Client: The target is a core-binding (CB) domain-containing protein from Sphingomonadales: MLTDKAIRAAKAAETDYKLSDSGGLYLFVTTKGHKSWRLKYRFDGKEKRLVFGAYPDISLVDARSLRDDARKLLREGRDPSVEARKRKLANVARHRHTFEKVARDWYAEQLARWKPVHASDVITSLERDLFPTLGALPITDIDKPILLAALKTVQSRGVARRSR

The starting minibinder is: MSREDEREFVSLIYTLLYAARYSPSPEAILRNPRARSQLAEYLRRRPDEVDAVYELIEDFFKRPSPEFDAFVEQFRPR

Structure prediction before any mutation:
């Protein structure tokens, strides 16, 4: 089994090489000295490899946790590489539905119902008060602490304006 | 989250933004007919979210309001 000391001591060599841990987890060391965590496994009779990511961004402890997660998927009959790709694609789709994207669509849908002054106030308020803190966030990631922080920031500015 | 749910979430957040700009208390929502109507419609359609929305507003203002409590109570499921 690997230790943190052994990983830090691993140096580039004339050829790429591996340092094995257990359960199919290994550290891949390139001739340039780059270190990456990988999992060797079998699925549907084929030998496959999954790259988790770079050391030290991913620690030994984290790499072992990722291995255990992947091996659980294997016990369930699921391919860890397919599941990782599904997760990446879902994450990309979630980022397309940011608060700003949804709010601008909502605004466009409401325009016909609003007087011009109200419509102008709505979009100005969104752009000034909400988009700086919330706009880039996927709408499903906006939780209570994030909302409270954004609204308190607006409340501070509103009080200052009123006191003039 | 469905397209309609997203739209209604934005509408709720804008309603709360409006109240935050003009008052330190939740009664500001009730005094504005547009804000009151938008909040009422949101809660009527989502009785399972009434407590969560109430807690958000209570935590934001940190001030009990019997008027606001009575307003929200009408949307709680029995």
């Amino acid at each position: 089994m690997l230790t943190d000391k052994a990983i830090r001591a691993a140096k580039a060599a004339e050829t790429d090489y591996k340092l094995s841990d257990s359960g199919g987890l290994y550290l891949f060391v390139t001739t340039k000295g780059h270190k990456s965590w990988r999992l060797k496994y079998r699925f549907d009779g084929k030998e496959k490899r999954l790259v988790f990511g770079a050391y030290p961004d991913i620690s030994l402890v984290d790499a072992r946790s990722l291995r255990d997660d992947a091996r659980k998927l294997l016990r369930e009959g699921r391919d860890p590489s397919v599941e990782a790709r599904k997760r990446k694609l879902a994450n990309v789709a979630r980022h397309r539905h940011t608060f700003e994207k949804v709010a601008r669509d909502w605004y466009a849908e409401q325009l016909a119902r609003w007087k011009p002054v109200h419509a102008s106030d709505v979009i100005t308020s969104l752009e000034r008060d909400l988009f700086p803190t919330l706009g880039a966030l996927p709408i499903t990631d906006i939780d209570k602490p994030i909302l409270l922080a954004a609204l308190k920031t607006v409340q501070s500015r509103g009080v200052a304006r009123r006191s003039r | 989250m469905s397209r309609e749910d997203e739209r209604e979430f934005v509408s709720l957040i804008y309603t709360l933004l409006y109240a935050a700009r003009y008052s330190p208390s939740p009664e500001a929502i009730l005094r504005n007919p547009r804000a009151r109507s938008q909040l009422a419609e949101y809660l009527r359609r989502r009785p399972d979210e009434v407590d969560a929305v109430y807690e958000l507003i209570e935590d934001f203002f940190k001030r009990p309001s019997p008027e606001f409590d009575a307003f929200v109570e009408q949307f709680r499921p029995r």

Where do they meet?

Consultant: Mainly the binder's first and fourth helices lie against a largely helical target surface, where hydrophobic Phe99, Trp106, Leu130, Leu147 and Leu151 sit among charged residues. Every structure and binding outcome here is computed, not measured.

Client: The starting design is our reference. Binder Tyr14, in helix 1, rests on target Trp106 and Val122, while Tyr22 has a backbone hydrogen bond with target Arg162. Do Tyr14→His and Tyr22→Asn impair binding?

Consultant: No, predicted binding improves, and this becomes the reference. His14 keeps both partners, Asn22 has no steady contact, and binder Arg21 gains a salt bridge to target Asp121. A smaller ring may suit position 14, but neither replacement is isolated.

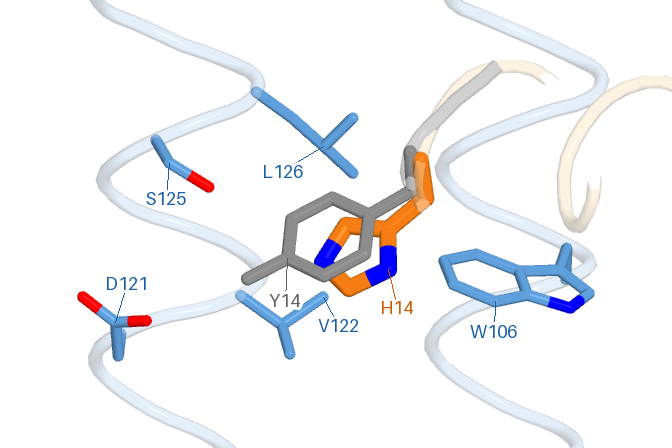
Tyr14→His near target Trp106 and Val122, with the old side chain gray, the new one orange and target residues blue. Dashes in these pictures mark polar contacts in a single prediction; the description keeps to bonds found in a majority of the models.

Client: Binder Ile13 touches target Phe99 and Leu147; Phe60, in helix 4, touches Leu148, Leu151, Lys152 and Gln155. How do Ile13→Phe and Phe60→Asn change binding?

Consultant: They sharply erode predicted binding, leaving no reliable pose. Phenylalanine may crowd position 13, or asparagine may cover the target leucines poorly.

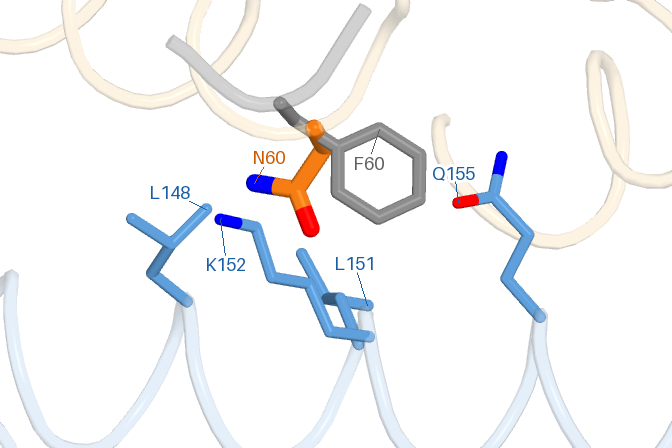
Phe60→Asn, overlaid on the reference pose, with target Leu148, Leu151, Lys152 and Gln155.

Client: Binder Glu6 hydrogen-bonds to target His97 and touches Val102 and Ile139; Ser11 lies against Trp106. Could Glu6→Thr with Ser11→Leu boost affinity?

Consultant: No, predicted affinity falls steeply, and the binder cannot be placed with confidence. Threonine favors helices less, and leucine might crowd Trp106, but these are guesses.

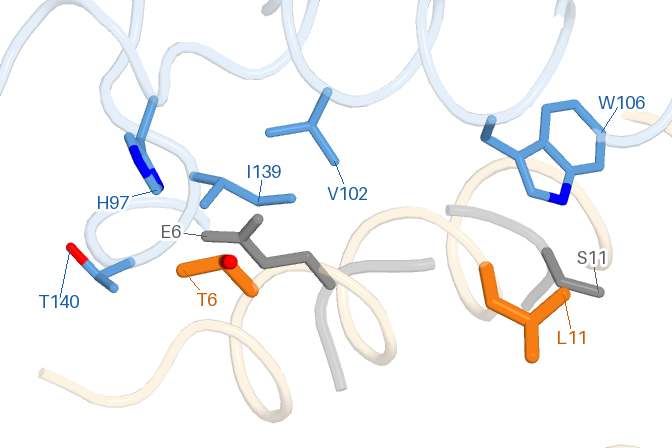
Glu6→Thr and Ser11→Leu, overlaid on the reference pose, near target His97, Val102 and Trp106.

Client: Binder Leu17, in helix 1, contacts target Ser125, Asp129, Leu130 and Val154. Does Leu17→Ile, paired with Glu6→Pro beside target His97, impair binding?

Consultant: Yes, predicted binding is badly impaired. Pro6 retains only Val102, while Ile17 trades Ser125 and Asp129 for Leu151. Proline may distort the helix, and isoleucine's branch near the backbone may spoil the fit.

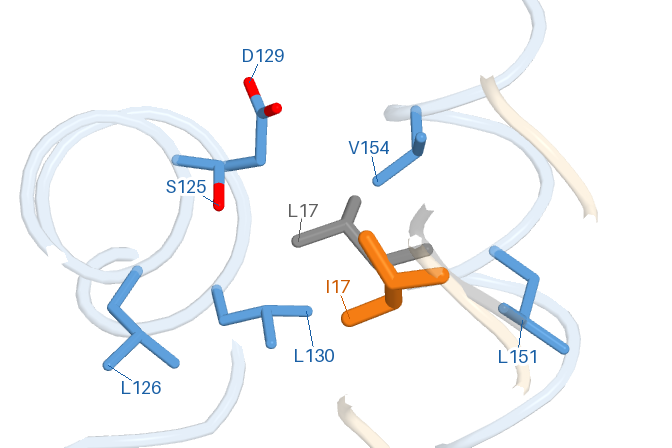
Leu17→Ile among target Ser125, Asp129, Leu130, Leu151 and Val154.

Client: What does Leu17→Ile do alongside Ile13→Met, at the binder position facing target Phe99 and Leu147?

Consultant: The pair erodes predicted binding. Met13 keeps both partners, but Ile17 loses Ser125, and binder Leu16 loses target Leu151. Altered packing around position 17 is a plausible cause.

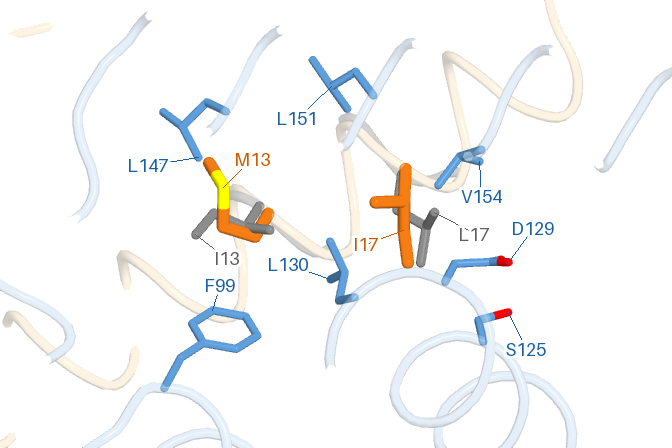
Leu17→Ile and Ile13→Met near target Phe99, Leu130 and Leu147.

Client: Binder Glu4 has no steady target contact, and Glu6 meets His97, Val102 and Ile139. Could Glu4→Gln with Glu6→Ala strengthen binding?

Consultant: Yes, the prediction improves, and both carry into the new reference. Gln4 grazes target Glu109; Ala6 keeps Val102 and Ile139 without the His97 hydrogen bond. Small, helix-friendly alanine may suit this hydrophobic spot, though removing negative charge near Glu109 could also help.

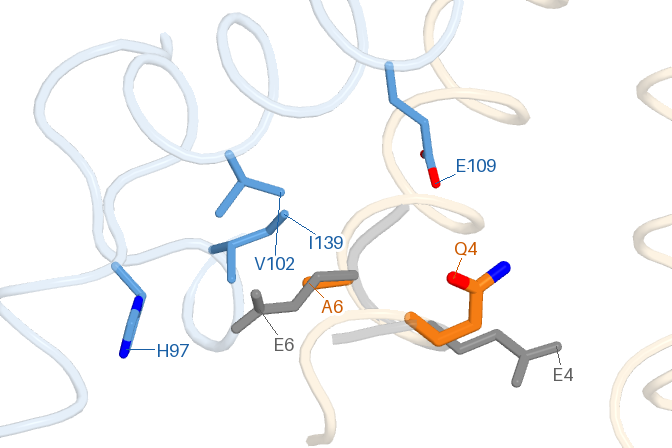
Glu6→Ala and Glu4→Gln with target His97, Val102, Glu109 and Ile139.

Client: Binder Ala6 touches target Val102 and Ile139, and Val10 nestles among Phe99, Val102, Ala103 and Trp106. Do Ala6→Tyr and Val10→Phe impair binding?

Consultant: Yes, severely, by prediction. Both rings keep those partners, and Phe10 adds Ile139, but binder Met1, Phe9 and Ser11 lose contacts. The added bulk probably props the helix away.

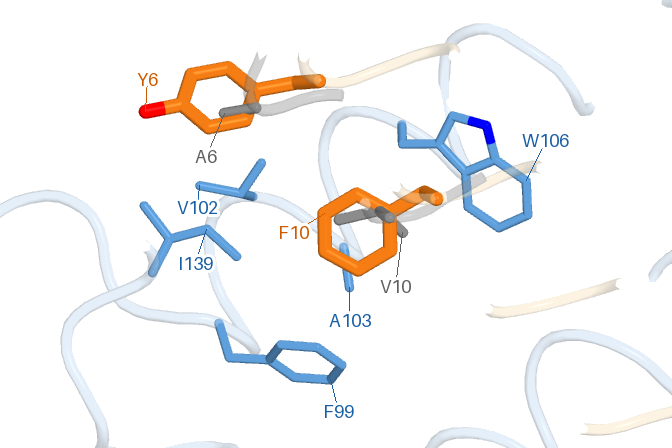
Val10→Phe and Ala6→Tyr against target Phe99, Val102, Trp106 and Ile139.

Client: Binder Gln4 grazes target Glu109, and Gln38, in helix 3, brushes Trp106 and Trp114. What do Gln4→Met and Gln38→Ile do?

Consultant: They greatly erode predicted binding. Neither new residue holds a target contact, and the Arg21 bridge to target Asp121 disappears. Polar side chains may suit these margins, but the contacts hardly explain so large a drop.

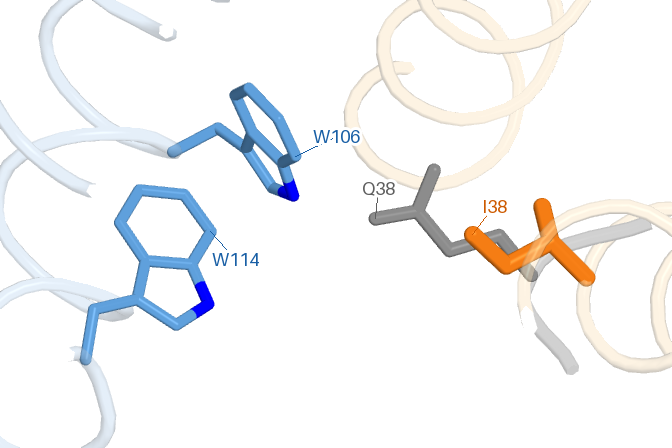
Gln38→Ile beside target Trp106 and Trp114.

Client: Binder Arg7 lies on target Trp106 and forms a salt bridge with Glu109; loop residue Lys62 skims Lys152. Could Arg7→Leu with Lys62→Phe boost affinity?

Consultant: No, predicted affinity stays about level, so the reference stands. Leu7 touches Asp105 and Trp106, while Phe62 has no steady partner. Binder Arg3 takes over the Glu109 bridge, perhaps compensating.

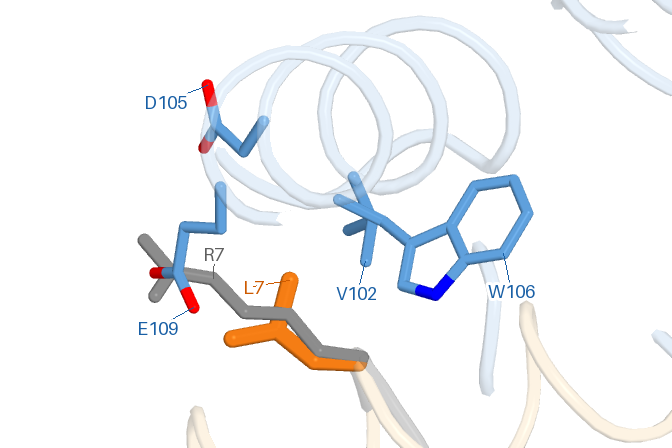
Arg7→Leu near target Asp105, Trp106 and Glu109.

Client: Binder Phe9 covers target Ile139 and Ile142, and Leu17 reaches Ser125, Asp129, Leu130 and Val154. Do Phe9→Met and Leu17→Ile impair binding?

Consultant: Yes, predicted binding drops sharply. Met9 keeps both isoleucines; Ile17 loses Ser125 and picks up Leu151, which binder Leu16 releases. Side-chain shape at 17 again looks suspect.

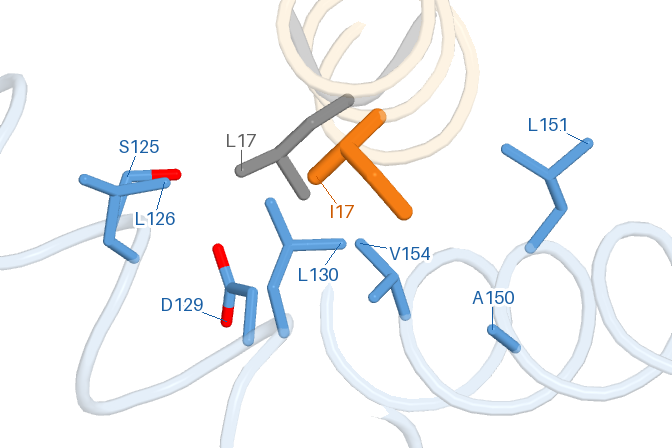
Leu17→Ile with target Ser125, Leu130, Leu151 and Val154.

Client: And how does binding change when the same Leu17→Ile accompanies Gln4→Arg, at the binder position grazing target Glu109?

Consultant: Predicted binding erodes heavily. Arg4 makes no steady contact, and Ile17 again exchanges Ser125 for Leu151. Every design with Ile17 loses Ser125 and fares worse, which implicates that replacement, although it never appears alone.

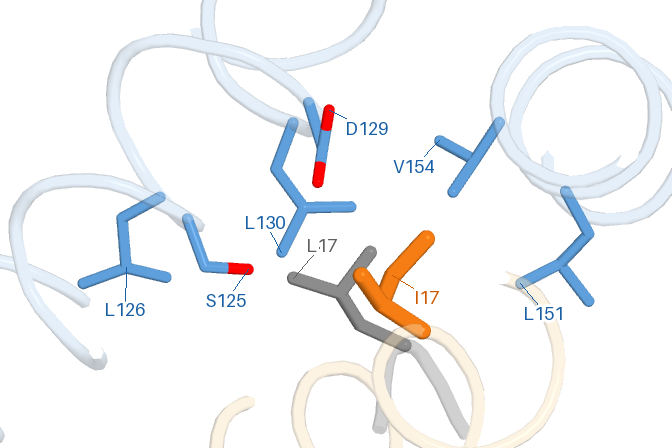
Leu17→Ile near target Ser125, Asp129, Leu130 and Leu151.

Client: In helix 4, binder Glu55 just reaches target Lys144, and Phe60 spans Leu148, Leu151, Lys152 and Gln155. Could Glu55→Trp with Phe60→Lys strengthen binding?

Consultant: No, predicted binding is far weaker, with no dependable pose. Lysine would bring positive charge beside Lys152 and, like asparagine, remove the ring covering the leucines. Trp55 may share responsibility.

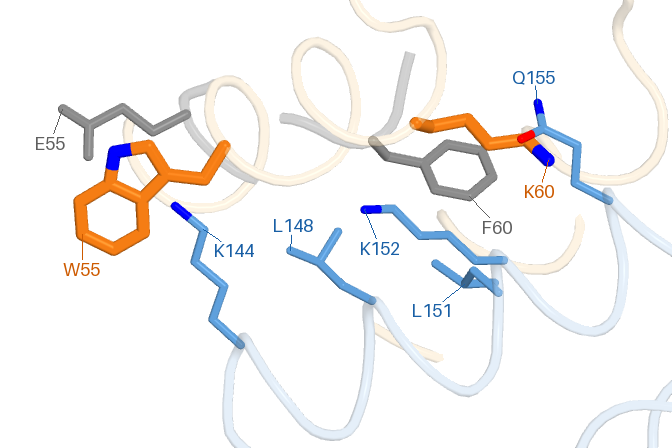
Phe60→Lys and Glu55→Trp, overlaid on the reference pose, near target Lys144, Leu148 and Lys152.

Client: Binder Glu49, in helix 4, and Asp69, in helix 5, have no steady target contacts. Do Glu49→Gln and Asp69→Thr impair binding?

Consultant: No, predicted binding improves, making this the reference. Neither new residue engages the target, so any effect is presumably indirect. Binder Ile13 gains target Leu130, and binder Glu41 pairs with Arg113, while the Arg21 bridge to Asp121 goes.

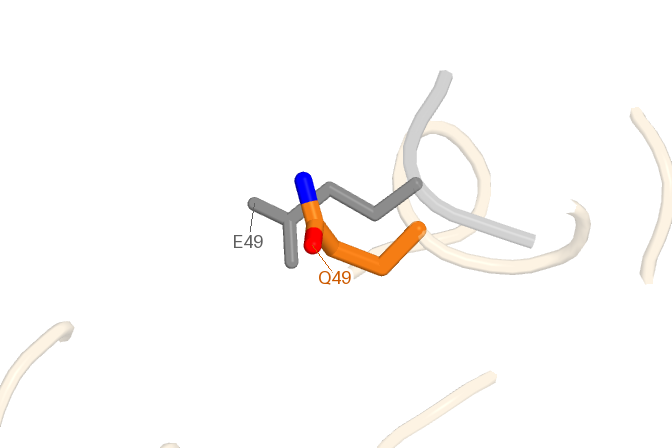
Glu49→Gln, with no target residue close enough to be drawn.

Client: Binder His14 sits against target Trp106 and Val122, and Arg34, in helix 3, against His118. How do His14→Ile and Arg34→Tyr affect binding?

Consultant: They erode predicted binding, and the pose shifts. Ile14 keeps Trp106 but leaves Val122 for Phe99 and Ala103; Tyr34 moves to Arg113. Binder Arg7 loses Trp106 and Glu109. A ring at 14, tyrosine or histidine, may help hold the helix in position.

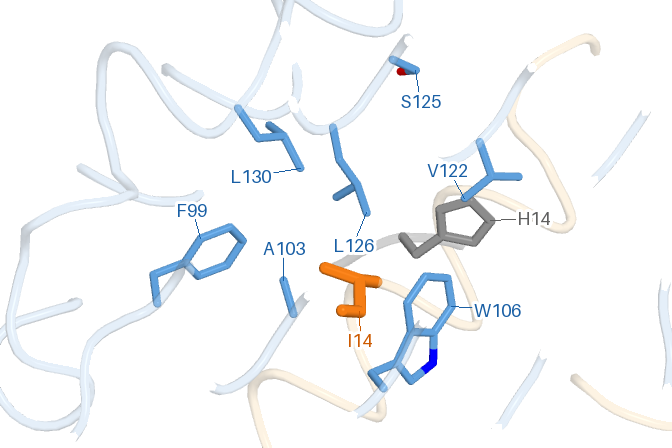
His14→Ile among target Phe99, Ala103, Trp106 and Val122.

Client: Binder Phe9 rests on target Ile139 and Ile142, while Pro26, in helix 2, has no steady contact. Could Phe9→Arg with Pro26→Ala boost affinity?

Consultant: No, predicted affinity is about unchanged, and the reference stays. Arg9 touches Ile139 and hydrogen-bonds to the Ile142 backbone, perhaps offsetting the lost ring. Ala26 stays out of contact.

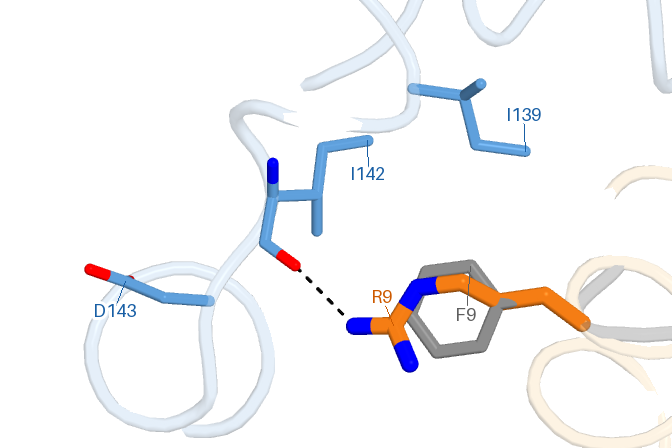
Phe9→Arg beside target Ile139, Ile142 and Asp143.

Client: Which design is best overall?

Consultant: The one carrying Glu4→Gln, Glu6→Ala, Tyr14→His, Tyr22→Asn, Glu49→Gln and Asp69→Thr. It is predicted to bind far better than the start, with a confidently modelled interface: MSRQDAREFVSLIHTLLYAARNSPSPEAILRNPRARSQLAEYLRRRPDQVDAVYELIEDFFKRPSPEFTAFVEQFRPR

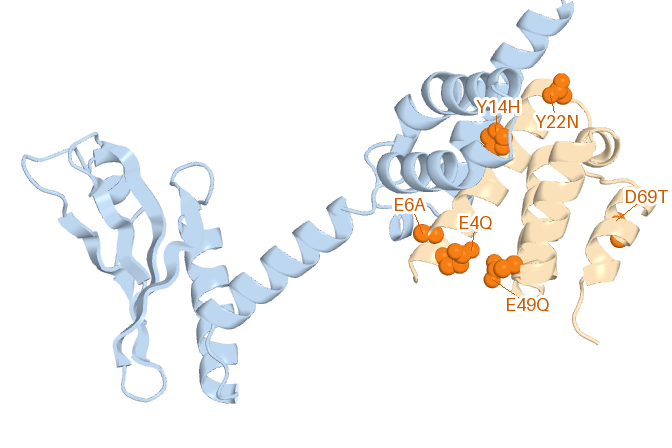
The final complex, with the target pale blue, the binder pale orange and side chains differing from the start as orange spheres.

Client: So what does this target want from a binder?

Consultant: The predictions favor closely fitted hydrophobic side chains: binder Val10 and Ile13 around target Phe99, Leu17 against Leu130 and Val154, and Leu56 and Phe60 over Leu148 and its neighbors. They also favor alanine at binder position 6 and a modest ring at 14, beside target Trp106. Around this core, binder Arg7, Glu41 and Asp59 pair with target Glu109, Arg113 and Lys144, though position 7 appears to tolerate leucine, and 9 arginine.

Since every replacement comes paired, individual roles remain inferences. The predictions argue against bulky rings at binder positions 6, 10 and 13, proline or threonine at 6, isoleucine at 17, trading both Gln4 and Gln38 for hydrophobic residues, and polar or charged replacements for Phe60.